Mutating a nanobody against the cyanophage Pam3 baseplate plug protein gp18

The target was the cyanophage baseplate Pam3 plug gp18 domain-containing protein, possibly a single domain of it.

Target sequence: MIRIEFDPTNYNQLFSVILDSVEYMFHLSWNNSLSKRGFRESGWELTIYDPVLFDINDFLNSGEAQYDALIQGATKLMPNTQILNNSYFTKLPTGVLFCGDRSPEKGLSDEEYYIGLDNFGVGKRFDLYYTTREEALSL

Starting nanobody, numbered sequentially along the chain: DVQLVESGGGVVQPGGSLRLSCVASGYTSLILLMGWYRQAPGKEREKVAHINMFGDTDYADSAKGRFTISRDESKNTVYLQMNSLRPEDTAAYYCRAFNIVTERDYWGQGTLVTVSS

Predicted complex (target, then binder):
């Protein structure tokens, strides 16, 4: 199992990740949109692009080239939940990408079991992990 | 945090069947590797079966073709269906959960299975 490194203080970031020997471009961003149901509709989102097709200059200026590079659209990050729709997209890796709970003793209250601005990243309750199907079986 | 409770053990004749259940409480996690282990008197604890979050399974050679592990995510429950039971299957059966993030092991207290001719 690998930990995916990112900057928890940067609320809109792009970085490369190698999963199963394949390179991906990750766009990790905080969506501060409130819904009719309160701030819990705000959260971290991950978008996955093909790095060969991704144009960083167009992304910074317009975002139009991002349509051709898009593998999986913005997905809200939830605790201990599969991020990858890999039954639908064949370009995705076959393992599990998920936000792992490092402090399960803190419980499942709505305030505690929510990936927010202050509890995501290295040394925090939630962090970003990838594991293979085989690895998730043999431990 | 995670608590495991086994049930379904008992006394059965050779060739019979039992279904063991393991209920996980206190935490729902997609990241748990779940499994069944057994220990006969005077022997070491041995793996019987594992199941992961994808539903992929792995069996000990002694269990293949006779035992089936399954998972009901809606009930946080793992099952072991044991068919064609033999006297050598007599053991205490333990549920295991392994949290792949914290690397913590959780064990149930066990359920007794006796296969007597």
């Amino acid at each position: 199992m690998i930990r995916i490194e990112f900057d928890p203080t940067n609320y809109n970031q792009l970085f490369s990740v190698i999963l199963d020997s394949v390179e991906y471009m990750f766009h990790l961003s905080w969506n501060n949109s409130l819904s009719k149901r309160g701030f819990r509709e705000s959260g971290w989102e991950l978008t996955i692009y093909d790095p060969v097709l991704f144009d960083i200059n167009d992304f910074l200026n317009s975002g139009e080239a991002q349509y051709d590079a898009l593998i999986q659209g913005a997905t809200k990050l939830m605790p201990n939940t599969q991020i990858l729709n890999n039954s639908y997209f064949t370009k995705l890796p076959t393992g599990v990408l998920f936000c792992g709970d490092r402090s399960p003793e803190k419980g499942l209250s709505d305030e505690e079991y929510y990936i927010g601005l202050d509890n995501f990243g290295v040394g925090k309750r939630f962090d970003l992990y990838y594991t293979t199907r085989e690895e998730a079986l043999s431990l | 945090d995670v608590q495991l409770v086994e049930s379904g053990g008992g006394v059965v004749q050779p060739g019979g069947s039992l279904r063991l259940s393991c209920v996980a409480s206190g935490y729902t996690s997609l990241i748990l590797l779940m499994g069944w282990y057994r220990q006969a008197p005077g022997k070491e604890r041995e793996k019987v079966a594992h199941i992961n979050m994808f539903g992929d399974t792995d069996y000990a050679d002694s269990a293949k073709g006779r035992f089936t592990i399954s998972r009901d995510e809606s009930k946080n429950t793992v099952y072991l269906q044991m068919n064609s039971l033999r006297p050598e299957d007599t053991a205490a059966y333990y549920c295991r959960a392994f949290n792949i993030v914290t690397e913590r092991d959780y064990w149930g207290q066990g359920t007794l299975v006796t296969v007597s001719s």

All structures and effects described here were predicted by computation, and none was measured in an experiment.

Variant N52R was predicted to lower affinity sharply. In the binder's CDR2, Asn52 had hydrogen-bonded to the backbone of target Arg133 and rested against Ala136 and Leu137 on the same helix. The variant could not be placed reliably on the target, perhaps because a long, positive side chain fitted poorly so near Arg133. The starting design remained the parent sequence, on which the next variant was built.

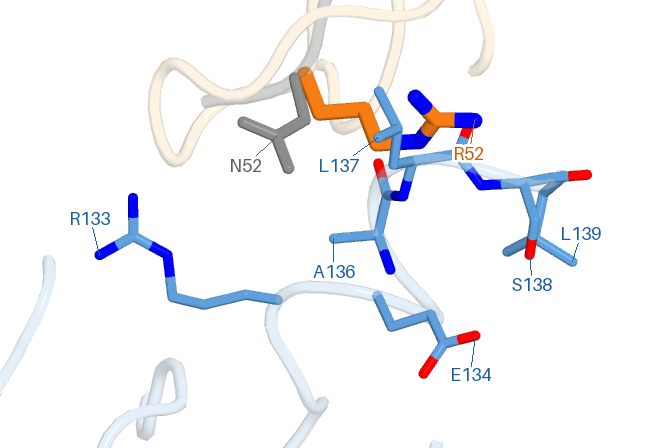
N52R laid onto the earlier pose near target Arg133, Ala136 and Leu137, with the old side chain gray, the new one orange and target residues blue. In every panel, a dashed line is a polar contact in that particular model; only those that persist from model to model count as bonds in the text.

D56E gave a binder modelled as looser than the parent sequence. Asp56 in CDR2 had formed a salt bridge with target Arg133 and touched Leu137. Glutamate kept the bridge but not the Leu137 contact, while binder Asn52 lost its hydrogen bond and binder Asp58 left Leu137. The extra methylene may have preserved the charge pair at the expense of the surrounding fit.

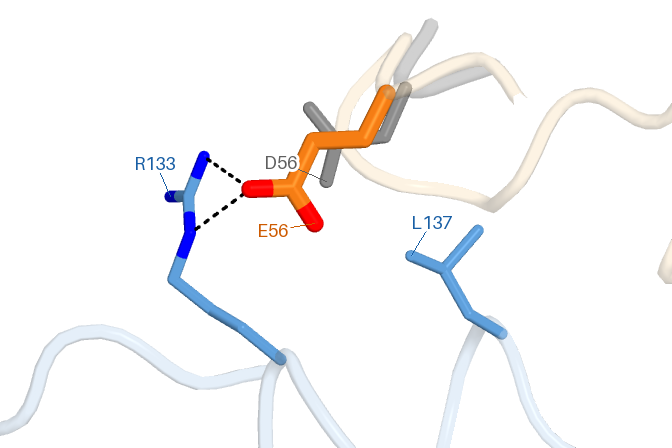
D56E with target Arg133 and Leu137.

With D56I, the binder ranked far below the parent sequence in predicted binding. No dependable pose emerged. Isoleucine cannot pair with target Arg133, which suggested that the charge at this position mattered as well as the length.

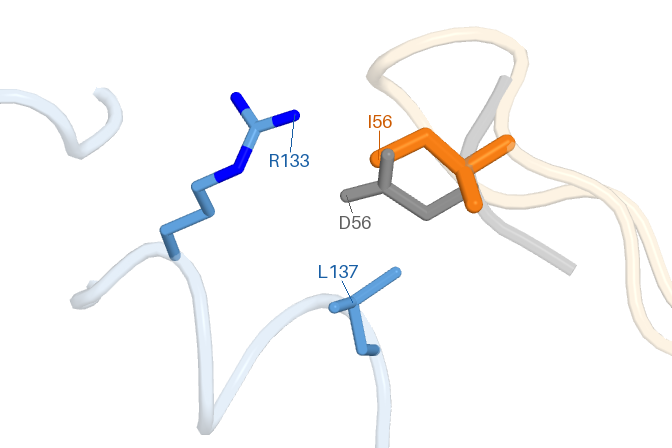
D56I with target Arg133 and Leu137.

Carrying T28W/I31Q, the binder was expected to outbind the parent sequence. In CDR1, Ile31 had made no lasting contact, whereas Gln31 hydrogen-bonded to target Asn80 and the backbone of Asp101 and lay against the target's Phe98 and Gly100. Thr28 had only grazed the target, and Trp28 found no stable partner. Binder Arg104 also gained a salt bridge with target Glu105, though some contacts with Val96 and Leu139 lapsed. The glutamine's amide seemed the likelier source of the gain, but the mutations were not tested separately. Both entered the parent sequence.

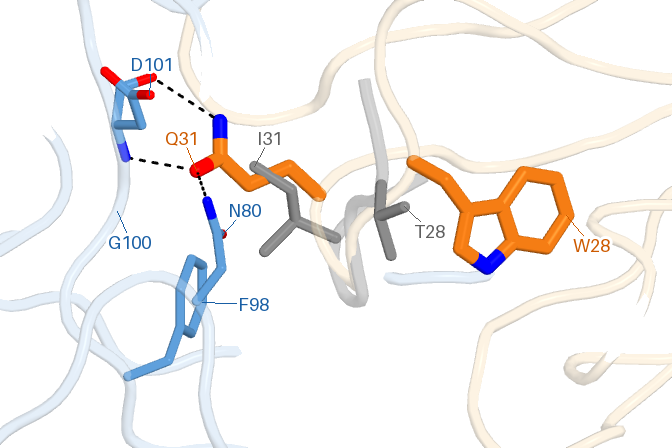
T28W/I31Q with target Asn80, Phe98, Gly100 and Asp101.

Variant D58Y/R96I was predicted to reduce affinity. Asp58 in CDR2 had packed against target Leu137, which the larger tyrosine only brushed. Arg96 at the base of CDR3 had lightly touched target Leu139, and isoleucine made no consistent contact. The binder's Asn52 hydrogen bond and Arg104 salt bridge also disappeared, apparently outweighing new packing by its Met53 and Phe54. Neither mutation was kept.

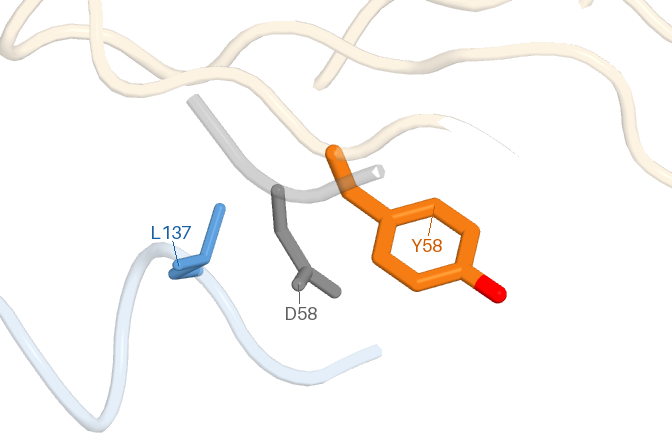
D58Y with target Leu137.

F54K/R104S yielded a binder computed to be weaker than the parent sequence. Phe54 in CDR2 had covered target Gly95, Val96 and Arg133. Lysine still touched Val96 and hydrogen-bonded to the target's Asn86 and Thr94 backbone, but it left Arg133. In CDR3, Ser104 gave up the salt bridge to target Glu105. The new hydrogen bonds apparently did not make up for the losses, and both mutations were dropped.

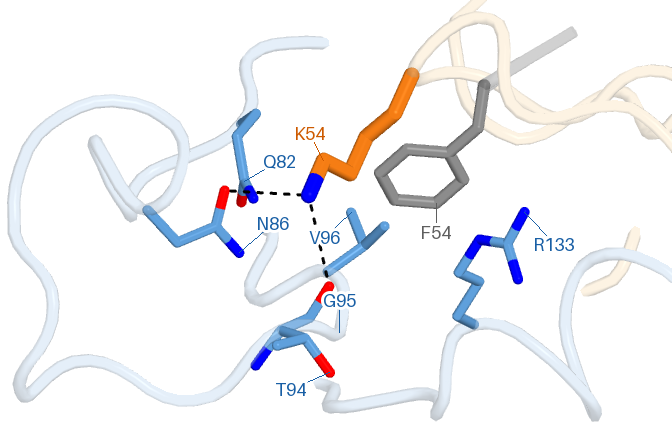
F54K with target Asn86, Thr94, Gly95, Val96 and Arg133.

With L33Y/D56S, predicted binding fell far below that of the parent sequence. Leu33 in CDR1 had nestled against target Ala136, Leu137 and Leu139, but tyrosine retained only Leu139. Ser56 lost the salt bridge and scarcely reached target Arg133. This agreed with the earlier results at position 56, although the tyrosine's share of the damage could not be separated.

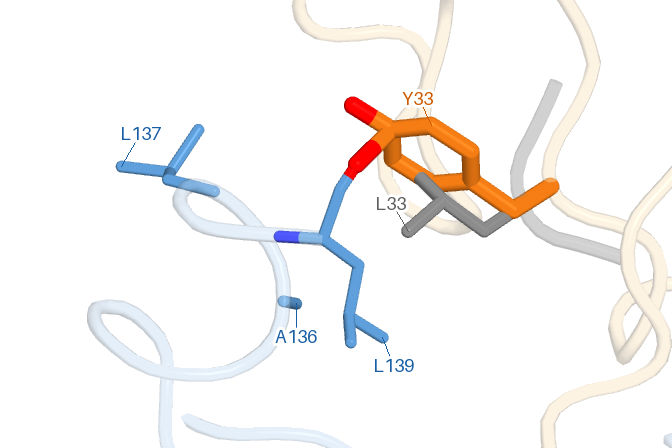
L33Y with target Ala136, Leu137 and Leu139.

As long as it carried Q31L/D58Y, the binder was expected to underperform the parent sequence badly. Its position on the target became uncertain, so no new contacts could be read. Leucine could not supply the hydrogen bonds that Gln31 had made to target Asn80 and Asp101, a plausible cause, but Tyr58 had also appeared in an earlier weakened variant and may have contributed.

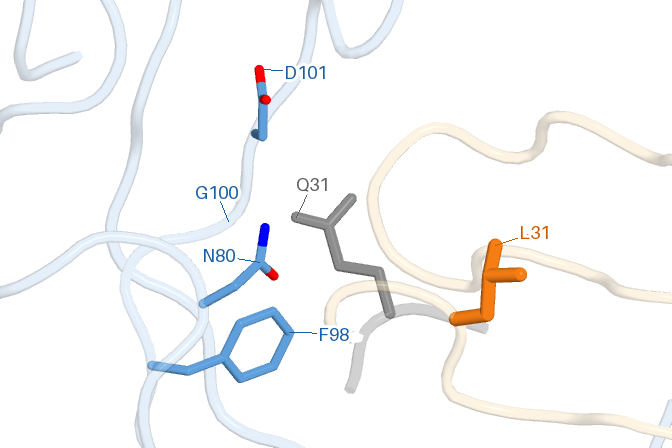
Q31L laid onto the earlier pose near target Asn80, Phe98, Gly100 and Asp101.

Variant V101M was predicted to cut affinity steeply. Val101 in CDR3 had sat against target Phe98, Arg102 and Tyr129. Methionine kept the aromatic partners and reached the target's Met1 and Gly100, but lost Arg102. In CDR1, binder Leu30 came away from target Asn80 and Thr81. The longer side chain may have made room for itself at the neighbouring loop's expense.

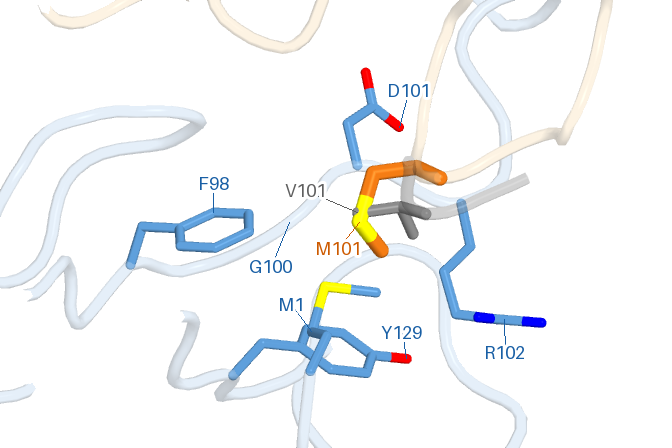
V101M with target Met1, Phe98, Gly100, Arg102 and Tyr129.

F54D produced a binder modelled as much looser than the parent sequence. Aspartate formed a salt bridge with target Arg133 but gave up the packing on Gly95 and Val96. The whole binder shifted, and its Ser29 and Leu30 lost contacts. Together with the lysine variant, this suggested that a charge suited this partly nonpolar patch poorly, even when it found a partner.

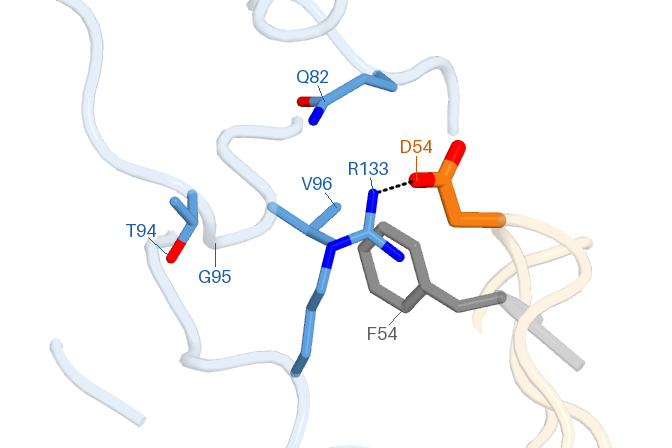
F54D with target Gly95, Val96 and Arg133.

With F54V, the binder ranked above the parent sequence in predicted binding. Valine itself packed only on target Arg133, but binder Met53 took up Val96, and binder Tyr27 gained a hydrogen bond to target Asp101. Binder Gln31 lost its packing on the target's Phe98 and Gly100. A smaller side chain that stayed nonpolar may have let the loops settle better, though the mixed contact changes did not fully explain the gain. F54V was carried forward.

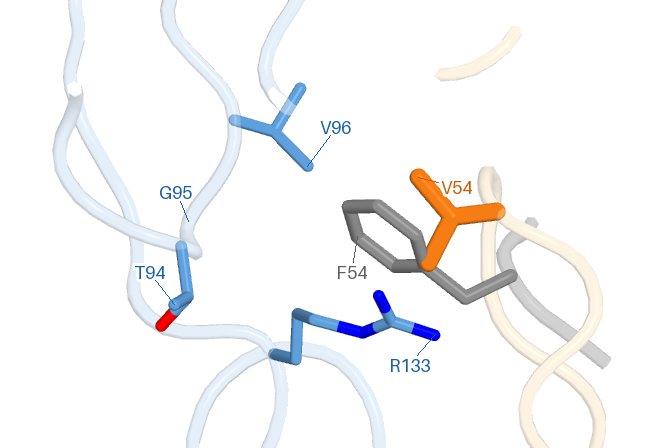
F54V with target Gly95, Val96 and Arg133.

Once N52L was included, the binder was expected to outbind the parent sequence. Leucine gave up the asparagine's hydrogen bond and instead packed against target Arg133, Ala136 and Leu137. Binder Val54 now reached target Val96, while binder Tyr27 left Asp101. This largely nonpolar helix face seemed to favor a hydrophobic side chain close to asparagine in size over either a hydrogen bond or the long arginine tried earlier. N52L joined the parent sequence.

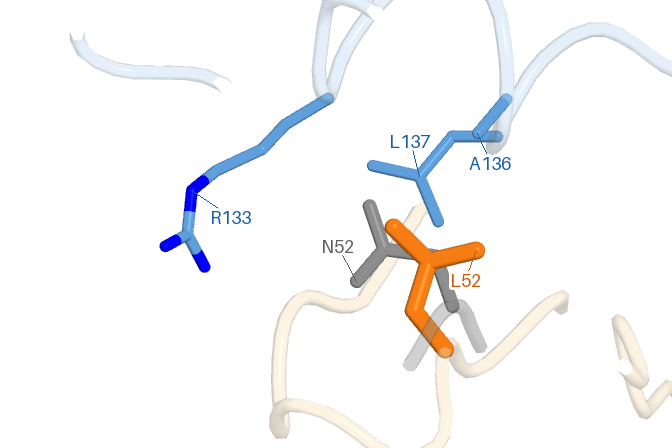
N52L with target Arg133, Ala136 and Leu137.

Variant L52Y/F98L was predicted to lower affinity greatly. Tyr52 kept target Ala136 and Leu137 but traded Arg133 for Thr131, and binder Val54 lost Val96. At binder position 98 in CDR3, leucine still touched target Leu139, as phenylalanine had. The tyrosine ring may have been too bulky, although the smaller residue at 98 could also have been costly. Neither was retained.

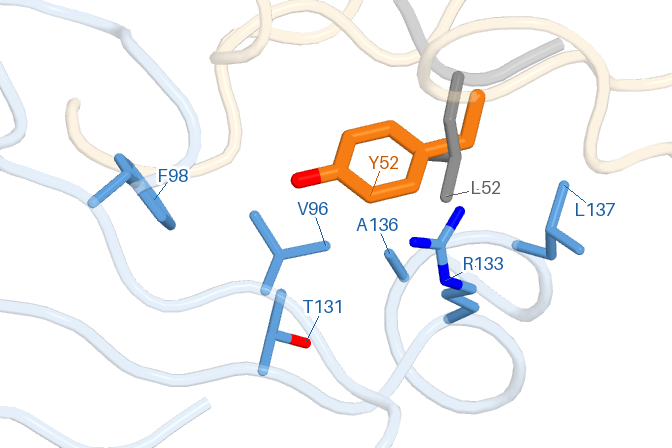
L52Y with target Thr131, Arg133, Ala136 and Leu137.

T57N/V101P gave a binder computed to be looser than the parent sequence. Position 57 in CDR2 only skimmed target Leu137 with either side chain. Pro101 kept the target's Phe98 and Tyr129 but exchanged Arg102 for Gly100. The pose moved, and binder Leu30 lost target Asn80 and Thr81, as it had with Met101. That repetition pointed to the loss of valine, without excluding an effect of T57N.

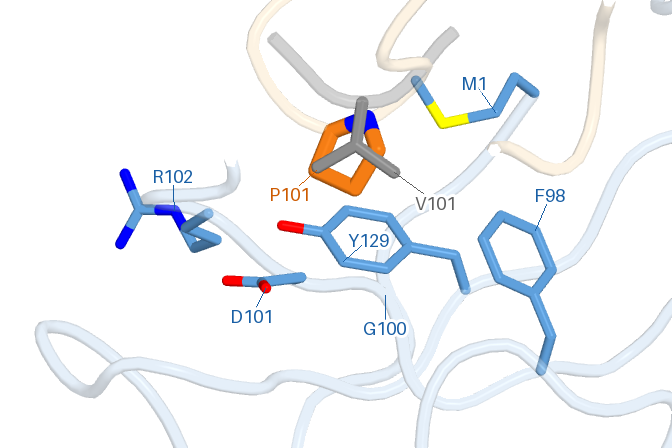
V101P with target Phe98, Gly100, Arg102 and Tyr129.

With Q31R, the binder ranked far below the parent sequence in predicted binding. Gln31 had packed on target Asp101 and hydrogen-bonded to its backbone. Despite its complementary charge, arginine did not pair with Asp101 and made only glancing contact with Asn80 and Thr81. Binder Leu30 lost its hold on those residues, including a backbone hydrogen bond to Asn80. The site seemed to need a neutral amide of glutamine's reach.

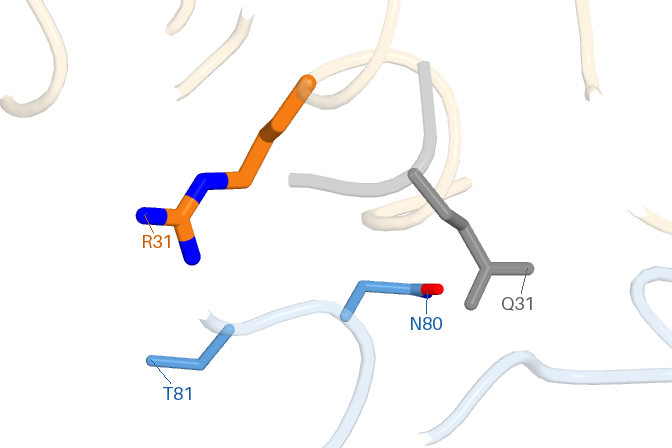
Q31R near target Asn80 and Thr81, with the old binder laid onto the new pose.

The best design overall was T28W/I31Q/N52L/F54V, with a confidently modelled interface and far better predicted binding than the start.

Final sequence: DVQLVESGGGVVQPGGSLRLSCVASGYWSLQLLMGWYRQAPGKEREKVAHILMVGDTDYADSAKGRFTISRDESKNTVYLQMNSLRPEDTAAYYCRAFNIVTERDYWGQGTLVTVSS

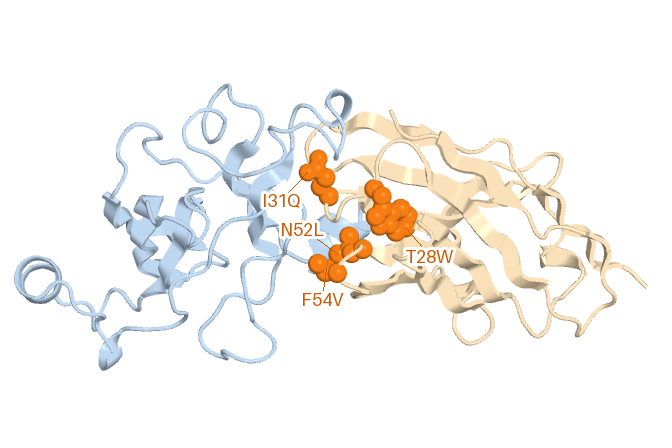
The final complex, with the target pale blue, the binder pale orange and the side chains that differ from the start as orange spheres.

Along the target helix bearing Arg133, Ala136 and Leu137, the predictions favored a medium-sized hydrophobic residue, leucine, at binder position 52 and aspartate at 56 to pair with Arg133. Beside target Val96, they favored a small nonpolar residue, valine, at 54. Binder Leu33, His50, Asp58, Arg96, Phe98 and Ile100 completed the contacts around target Leu137 and Leu139, though none was varied alone. On the target's strands and adjoining loops, the predictions favored glutamine at binder position 31 for the Asp101 backbone and compact valine at 101 against Phe98, Arg102 and Tyr129, with binder Leu30 left seated on Asn80 and Thr81. They disfavored arginine at 31 or 52, a charge at 54, a longer or uncharged residue at 56 and methionine at 101. Tyrosine at 33, 52 or 58 and proline at 101 also looked unpromising, but each was seen only alongside another mutation.